# Redesigning a minibinder against a TIGR02588 family protein

The target is a TIGR02588 family protein from Cyanophyceae.

Target sequence: MAALILLGLVGLIFFDWQTNQNRPPAFAVAVSEAVRVTDGRYYVPFAITNTGGRIARMVQVTAELDIAGVDEETGEQQIDFLSGHETKAGSFVFTHDPQVGDLVVRVASYRLP

Starting binder: SIEEILEALEEEADELLEEAKDEGDPEAIQAIAVAAARIAQLLADDDGYAQVVVVLKPGGRLRLRIYRVKEQD

A model of the two together, with the target as the first chain:
């Protein structure tokens, strides 16, 4: 029963998404728990989706890794253009294991064209 | 309040994320984030609001958070 309700809501949202290109940019950012370790470096994959209808440019993506007793590690990447409904993937690299701390990858800012 | 509704959305999404993580399905993780972002966008009814972020917590746990994004003029 709950699955049908969720599918219905997702379907309605997807339909609205496809038909309303004037919605401002909004973002869904997810990190992967599948951290890769090579030569003492931790590679964390992420994906970012523009869930709005309007293209965003100069999207500033920041990563902040906070581990107790360790100075915060940060990273920043810029996505030049992220079209409405487009998903792009990337990764951040850290010197400490993200699975023992708090890692947030998010959009700090963006511009409209 | 809208904030209470968004917190409930975060809690429900957290359960779904852990199931997707246990099944090893990264596409499901992104789909949950996208759906939550669309729901939050509809509920908030605010231009340039908001972003939904799946964060990594100690022990490899995944949690969903809703953030505000600044548009730069």
């Amino acid at each position: 029963m709950a699955a049908l309700i969720l599918l219905g809501l997702v379907g309605l949202i997807f339909f609205d998404w496809q038909t309303n290109q004037n919605r401002p940019p909004a973002f869904a950012v997810a990190v992967s728990e599948a951290v890769r370790v090579t030569d003492g470096r931790y590679y964390v994959p992420f994906a970012i989706t523009n869930t709005g209808g309007r293209i965003a440019r100069m999207v500033q993506v920041t990563a902040e890794l906070d581990i107790a007793g360790v100075d915060e590690e940060t990273g920043e990447q810029q996505i030049d253009f992220l079209s409405g409904h487009e998903t792009k993937a990337g990764s951040f690299v850290f010197t400490h294991d993200p699975q023992v701390g708090d890692l947030v990858v998010r959009v700090a800012s963006y511009r409209l064209p | 309040s809208i904030e209470e509704i968004l917190e409930a959305l975060e809690e429900e999404a957290d359960e779904l994320l852990e199931e997707a993580k246990d099944e090893g399905d990264p596409e499901a993780i992104q789909a949950i984030a996208v759906a939550a972002a669309r729901i939050a966008q509809l509920l908030a009814d605010d231009d340039g609001y908001a972003q939904v972020v799946v964060v990594l917590k100690p022990g490899g746990r995944l949690r969903l958070r809703i953030y505000r994004v600044k548009e730069q003029d």

All structures and binding effects described here are computed predictions, and none has been measured.

## Mutant 1

The starting binder, our first template, receives A33I, R38T, G48D and K70W. Its A33 grazes target A28, R38 sits near the like-charged target R23, G48 has no stable partner, and K70 shares a backbone hydrogen bond with target Y110.

The predicted effect is negative. I33 rests against target A28 and A30, but binder Q30 and V34 lose contacts nearby, and W70 drops the backbone bond. These losses may outweigh any relief of charge repulsion.

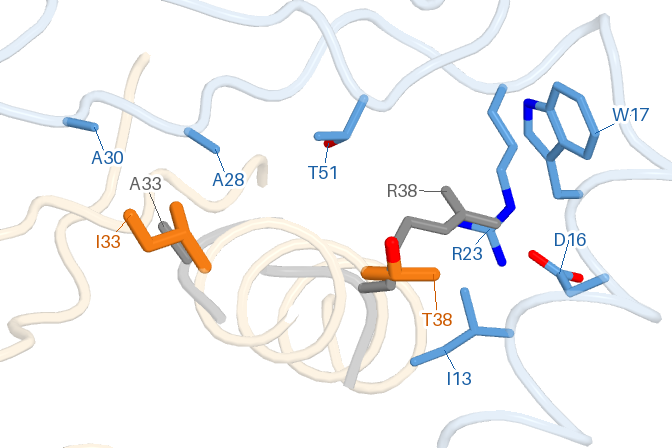
R38T and A33I, with old side chains gray, new ones orange, and target residues including R23, A28 and A30 blue. These views use one predicted model apiece and draw its polar contacts as dashes; the text follows the consensus of the predictions, so the two can differ.

## Mutant 2

Q41L replaces a helix 2 glutamine that hydrogen-bonds to the backbone of target P24. L56F enlarges a strand 1 leucine lying against target P98, Q99 and L103.

Computed binding goes down. L41 meets target A26, while F56 leaves target P98 and reaches V31 and E33. Leucine cannot supply the glutamine's hydrogen bond, which is one plausible cost.

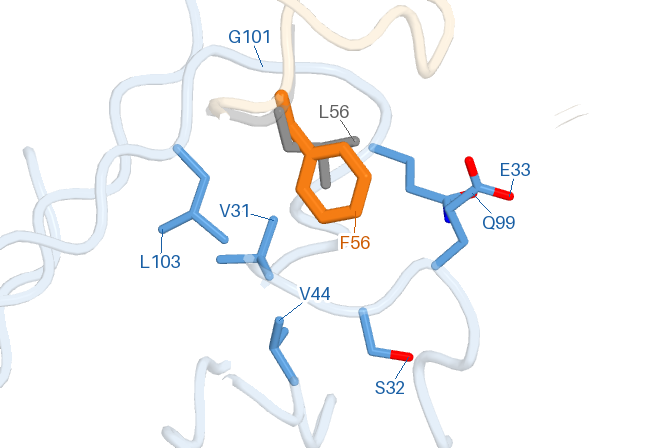
L56F among target V31, E33, Q99 and L103.

## Mutant 3

Here the edits are K21Y, Q30I, V54H and G59A. In the template, K21 touches target E33, Q30 hydrogen-bonds to target A28 and T49, and the backbones of V54 and G59 pair with target V29 and Q99, respectively.

This mutant is predicted to bind more weakly. A59 keeps its bond, but Y21 disengages, I30 retains only target A47, and H54 no longer pairs. Histidine may fit poorly where the two proteins' strands meet.

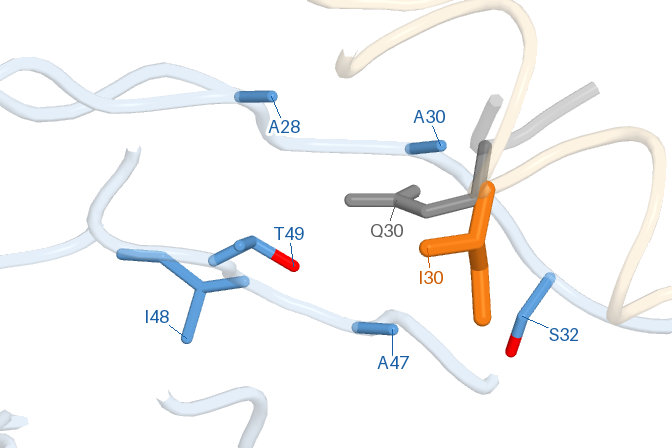
Q30I beside target A28, A47 and T49.

## Mutant 4

V34L and A37V enlarge helix residues facing target T51, with V34 also touching target T49. L42M alters a marginal contact with target D16 and R23, and E71L a tail residue against target Y110 and L112.

By the model, binding becomes less likely. L71 adds target R111, but L34 loses target T49, and binder Q72 loses its hydrogen bond to target S109. The bulkier helix face perhaps seats less well.

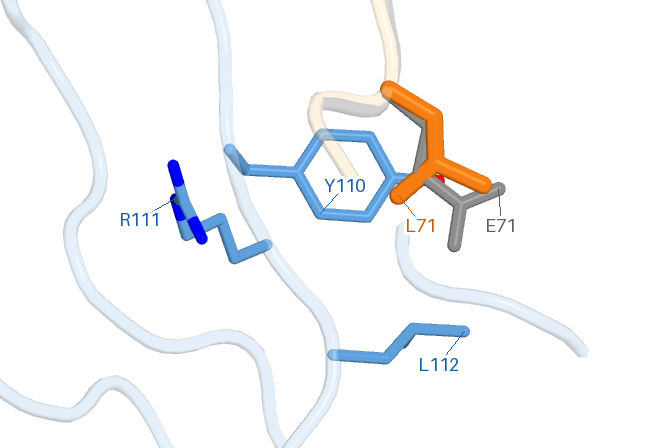
E71L with target Y110, R111 and L112.

## Mutant 5

K70D and D73P both change the tail, where K70 pairs with the backbone of target Y110 and D73 brushes target R111.

Computed binding is essentially unchanged, and the template stays. P73 finds target R106, while binder D70 and E71 let go of target Y110. The new contact may offset the losses.

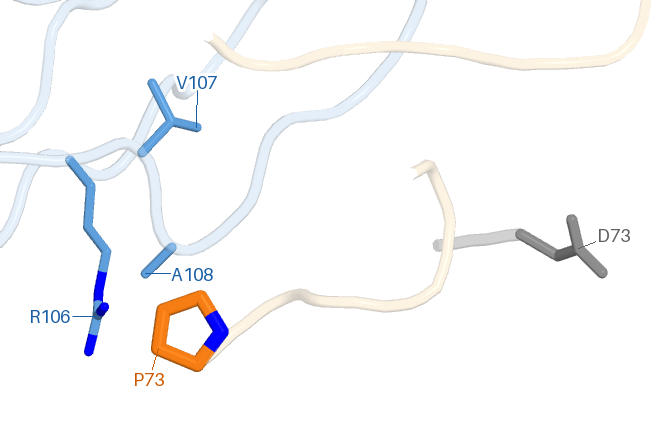
D73P near target R106, V107 and A108, with the old binder laid onto the new pose.

## Mutant 6

E71P replaces the glutamate lying against target Y110 and L112, and D73Q the aspartate at the edge of target R111.

The pair is expected to enhance affinity and becomes the template. P71 keeps both neighbors, and Q73 gains a backbone hydrogen bond with target R111, although binder Q72 loses its bond to target S109. Proline plausibly stiffens the tail while offering a nonpolar ring to a nonpolar patch, but neither edit is tested alone.

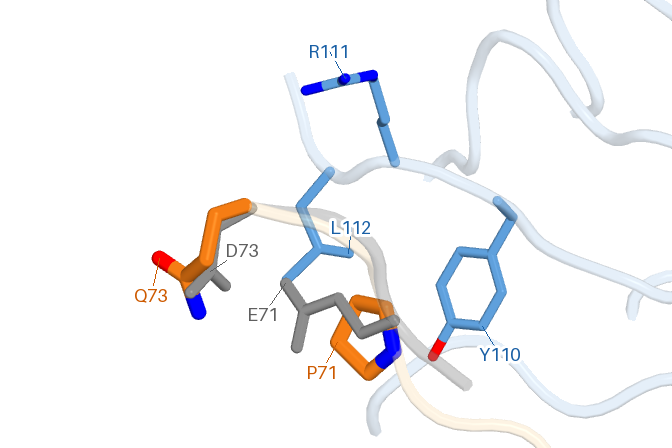
E71P and D73Q alongside target Y110, R111 and L112.

## Mutant 7

A50L and L56Q lie toward opposite ends of strand 1. A50 lightly touches target A26 and F27, while L56 nestles against target P98, Q99 and L103.

The predicted effect is neutral, so neither is kept. L50 pairs with the backbone of target F27, and Q56 hydrogen-bonds to that of target P98. These polar gains may simply balance the lost leucine packing and a lost bond between binder G60 and target Q99.

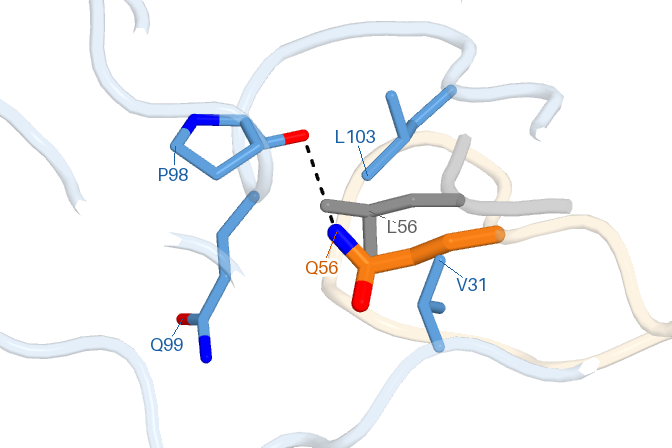
L56Q with target V31, P98, Q99 and L103.

## Mutant 8

A33G trims a helix residue close to target A28. On strand 1, V54A, V55M and K57R change residues contacting target A30, V104 and D102, respectively.

Computed binding falls sharply. The edited residues keep their partners, and a few losses elsewhere hardly explain so large a drop. Glycine may destabilize the helix, and replacing two valines may weaken the strand.

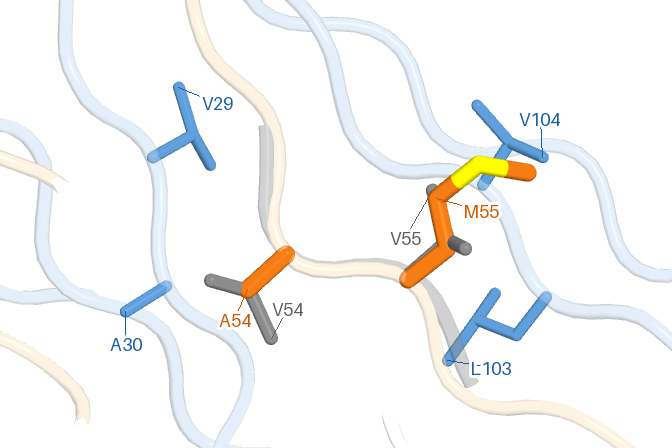
V54A and V55M facing target V29, A30, L103 and V104.

## Mutant 9

A37I and L42R both sit on helix 2, where A37 contacts target A28 and T51 and L42 leans on target R23.

The edits are expected to reduce affinity. R42 brings positive charge up to target R23, I37 trades target A28 for A26, and binder Q41 loses its hydrogen bond to target P24. Repulsion and crowding could both contribute.

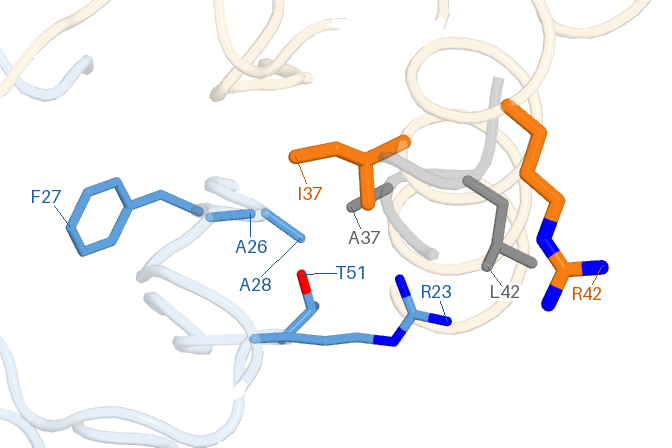
A37I and L42R near target R23, A26, A28 and T51.

## Mutant 10

This mutant combines I29L, Q30N, Q51Y and P58K. I29 skims target A30 and V31, Q30 bonds to target A28 and T49, Q51 to the backbone of target V107, and P58 rests on target G101 and D102.

The predicted effect is negative. The binder moves, and although K58 bonds to target G101, N30 keeps only target T49 and Y51 leaves target V107. Binder V52 also loses its pairing with target F27 and V29, a likely cost.

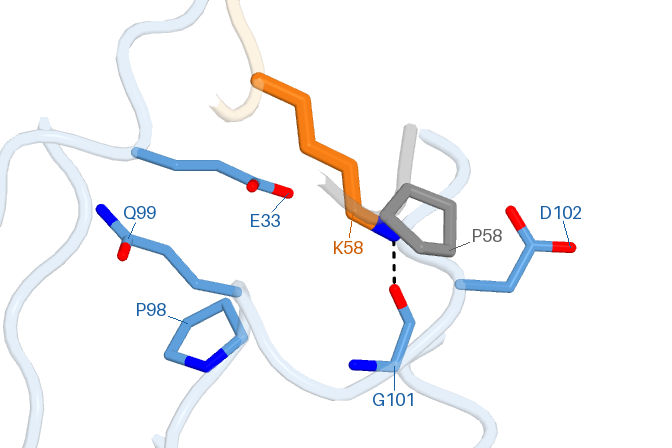
P58K near target E33, Q99 and G101, with the old binder superposed on the new pose.

## Mutant 11

V34I and L42E change helix residues touching target T49 and T51, and target R23, respectively. L56Q and P58K change strand residues lying along the target stretch from P98 to L103.

This mutant is predicted to bind more tightly and becomes the template. I34 keeps both threonines, E42 forms a salt bridge with target R23, Q56 touches target V104 and bonds to the V105 backbone, and K58 meets target D102.

Strand 1 also slips by about one residue, so binder Q51, V53, V55 and K57 now make the backbone pairings. Charge complementarity and the new register probably help, though no single edit can take the credit.

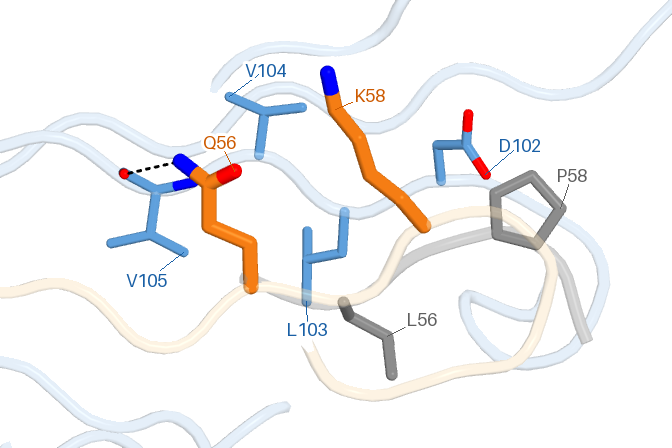
L56Q and P58K along target D102 to V105, with the old binder overlaid on the new pose.

## Mutant 12

Q51R, V55Y, K57R and Q73L replace residues that make backbone hydrogen bonds with target F27, V29, L103 and R111, respectively.

By the model, this mutant is far less likely to bind. R57 gains a salt bridge with target E33, but Y55 switches its pairing from target V29 to V105, which binder Q56 releases. The large ring may distort the strand.

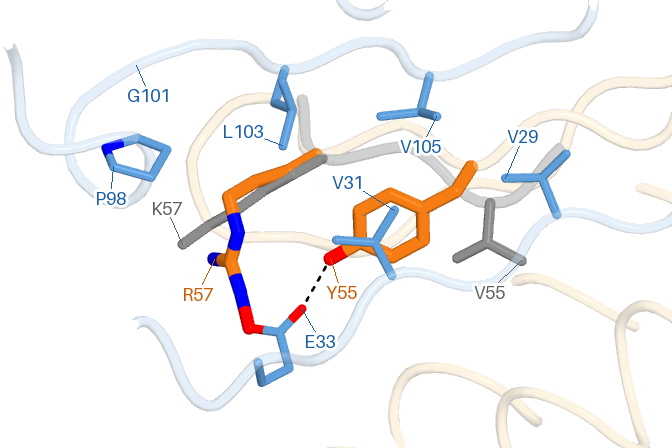
K57R and V55Y among target V31, E33, L103 and V105.

## Mutant 13

The edits are Q30V, R38E, V53W and Q72Y. Q30 is now only loosely engaged, R38 touches target T51, V53 pairs with target F27 and V29, and Q72 contacts target S109 and Y110.

The predicted effect is strongly negative. W53 retains its pairing, E38 adds target I13, and Y72 adds target R111, yet binder Q56 abandons target V104 and V105. Accommodating tryptophan may strain the strand farther along.

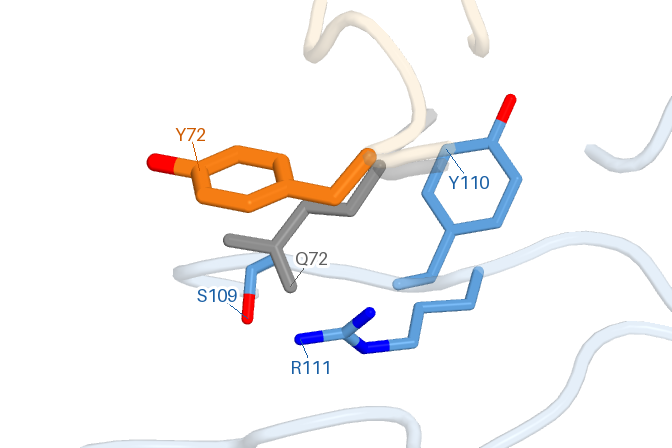
Q72Y beside target S109, Y110 and R111.

## Mutant 14

Y49G removes a loop side chain that just reaches target Y110. K57L changes a residue whose backbone pairs with target L103.

Computed binding drops steeply. The binder repositions, L57 loses that pairing, and binder A50 gives up its packing against target F27 and Y110. Both old residues may help hold the strand in register.

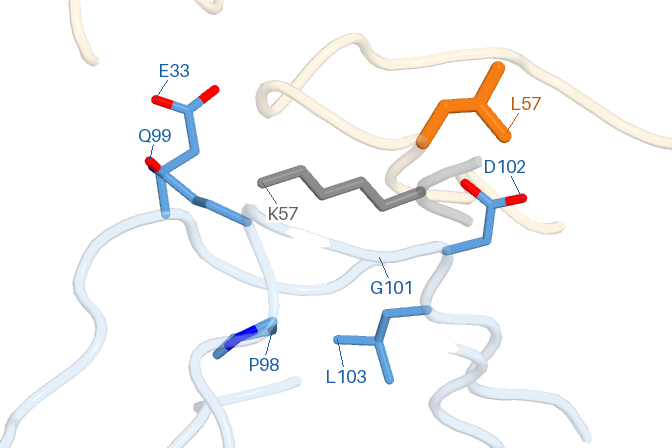
K57L near target G101, D102 and L103.

## Mutant 15

I34E, Q41M, E42Y and K58A come together. I34 covers target T49 and T51, Q41 bonds to target P24, E42 pairs its charge with target R23, and K58 touches target D102.

Much weaker binding is predicted. E34 bonds to target T49 but leaves T51, and M41 spreads onto target T51 and G52. That extra packing apparently cannot replace the lost glutamine hydrogen bond, salt bridge and lysine contact.

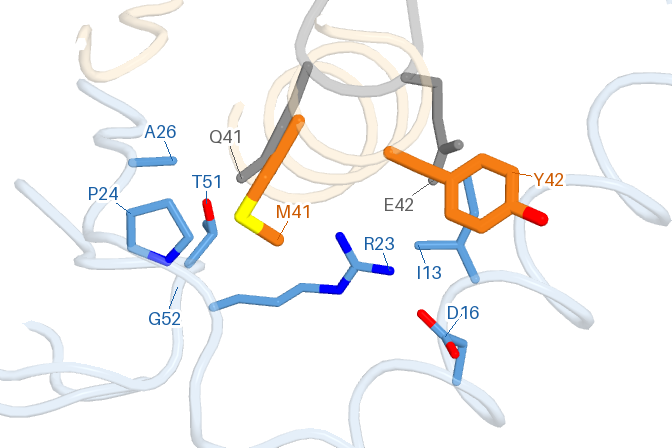
Q41M and E42Y with target R23, P24, A26 and T51.

## Mutant 16

K57L now accompanies Q72H. The backbones of K57 and Q72 pair with target L103 and Y110, respectively, and Q72 also touches target S109.

These edits are expected to reduce affinity greatly. H72 keeps its backbone bond, but L57 loses its own as the binder shifts. Both mutants carrying K57L move and fare badly, which casts suspicion on leucine near the acidic target D102 without isolating it.

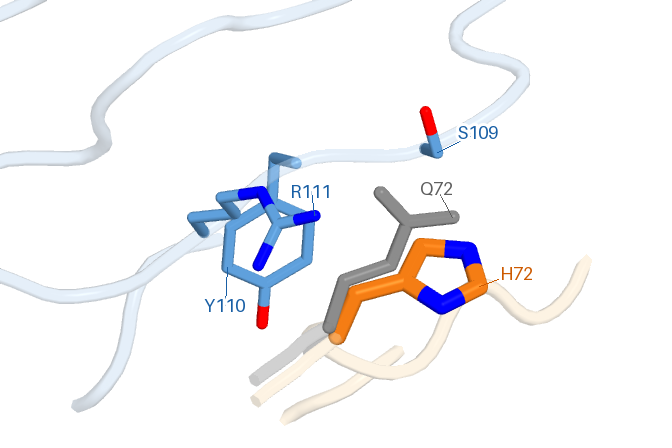
Q72H against target S109, Y110 and R111.

## Mutant 17

A50W, V52I, V53W and Q56A all alter strand 1. A50 sits against target F27 and Y110, and V52 against target F27 and V107. V53 pairs with target F27 and V29, and Q56 bonds to target V105.

Computed binding goes down markedly. The tryptophans make additional contacts, but A56 cannot keep the glutamine's bond, and binder G59 and Y67 lose theirs to target D102 and V107. Added bulk may loosen the fit elsewhere.

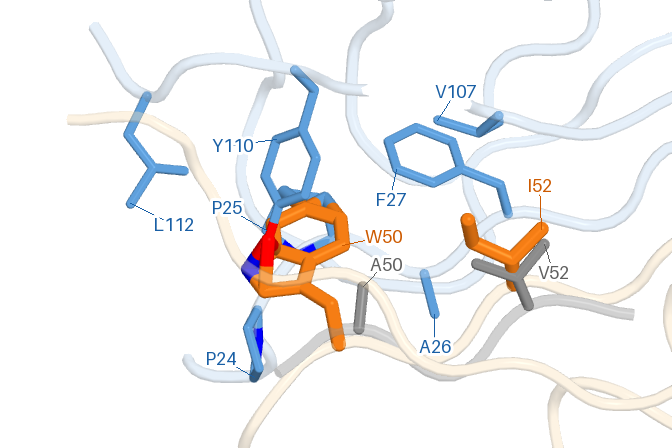
A50W and V52I among target P25, F27, V107 and Y110.

## Mutant 18

E42K reverses the charge facing target R23. V54L, V55S and K58R change residues touching target V29 and V105, target V29 and A30, and target D102, respectively.

The model makes binding far less likely. K42 has no lasting partner, and L54 takes over the pairing with target V29 from position 55. The strand seems to slide back toward its starting register, probably compounding the loss of the salt bridge.

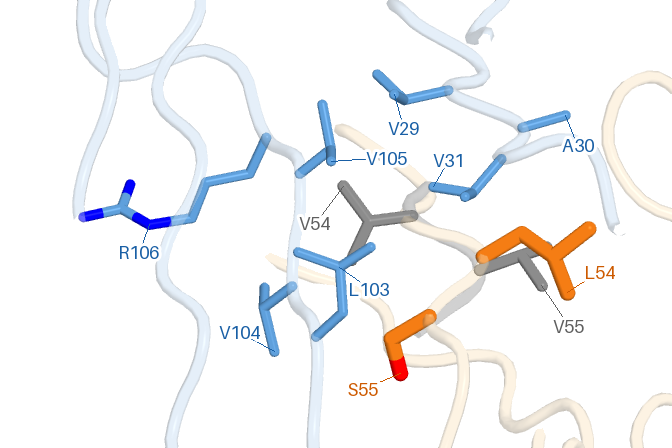
V54L and V55S with target V29, A30, V104 and V105.

## Mutant 19

This mutant carries A37V, Q56N, P71T and Q72W. A37 touches target T51, Q56 target V104 and V105, P71 target Y110 and L112, and Q72 target S109 and Y110.

It is predicted to bind much more weakly. W72 adds target R111, but T71 loses target L112, and the binder shifts so that N56 pairs with target L103. Asparagine may be too short to hold the glutamine's bond to target V105.

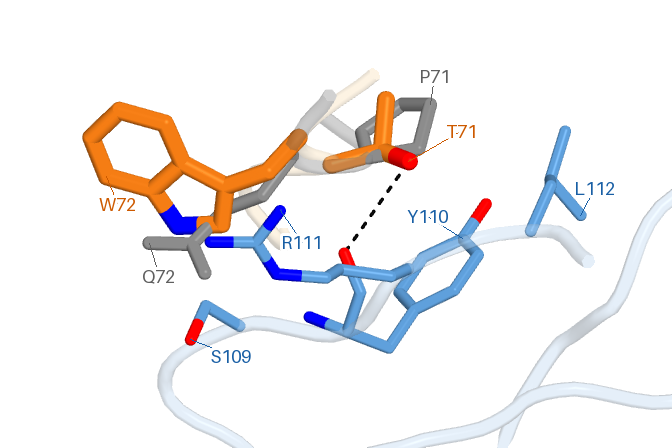
Q72W and P71T along target S109 to L112.

## What this target wants from a binder

The best design is mutant 11, carrying V34I, L42E, L56Q and P58K on top of E71P and D73Q. It is predicted to bind far more tightly than the starting binder, with a confidently modelled interface.

Final binder: SIEEILEALEEEADELLEEAKDEGDPEAIQAIAIAAARIAQELADDDGYAQVVVVQKKGGRLRLRIYRVKPQQ

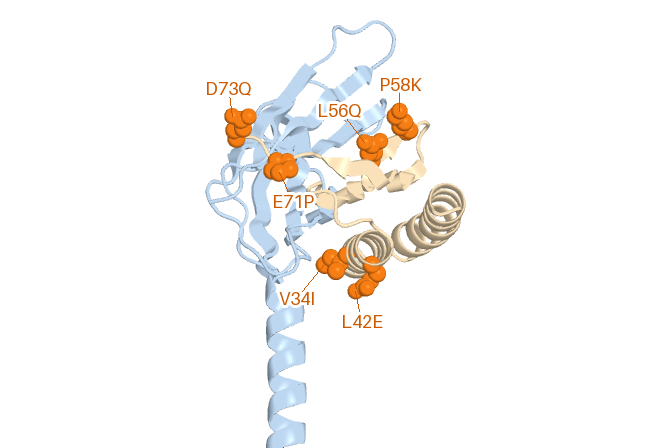
The final complex, with the target pale blue, the binder pale orange, and side chains that differ from the start as orange spheres.

The predictions favor a binder strand whose positions 51, 53, 55 and 57 pair with the backbones of target F27, V29 and L103. They favor compact side chains along it, with alanine at 50 and valines from 52 to 55, followed by glutamine at 56 to reach target V105 and lysines near target D102.

On helix 2, the preferred set is isoleucine at 34 and a small alanine at 37 against target T51, glutamine at 41 to bond to target P24, and an acid at 42 opposite target R23. In the tail, it is proline at 71 against target Y110 and L112, then glutamines making backbone bonds with target Y110 and R111.

The predictions disfavor aromatic bulk in the strand, positive charge at 42, leucine at 57, and trading hydrogen bonds for extra packing. Because every mutant combines edits, these preferences for individual positions remain inferences.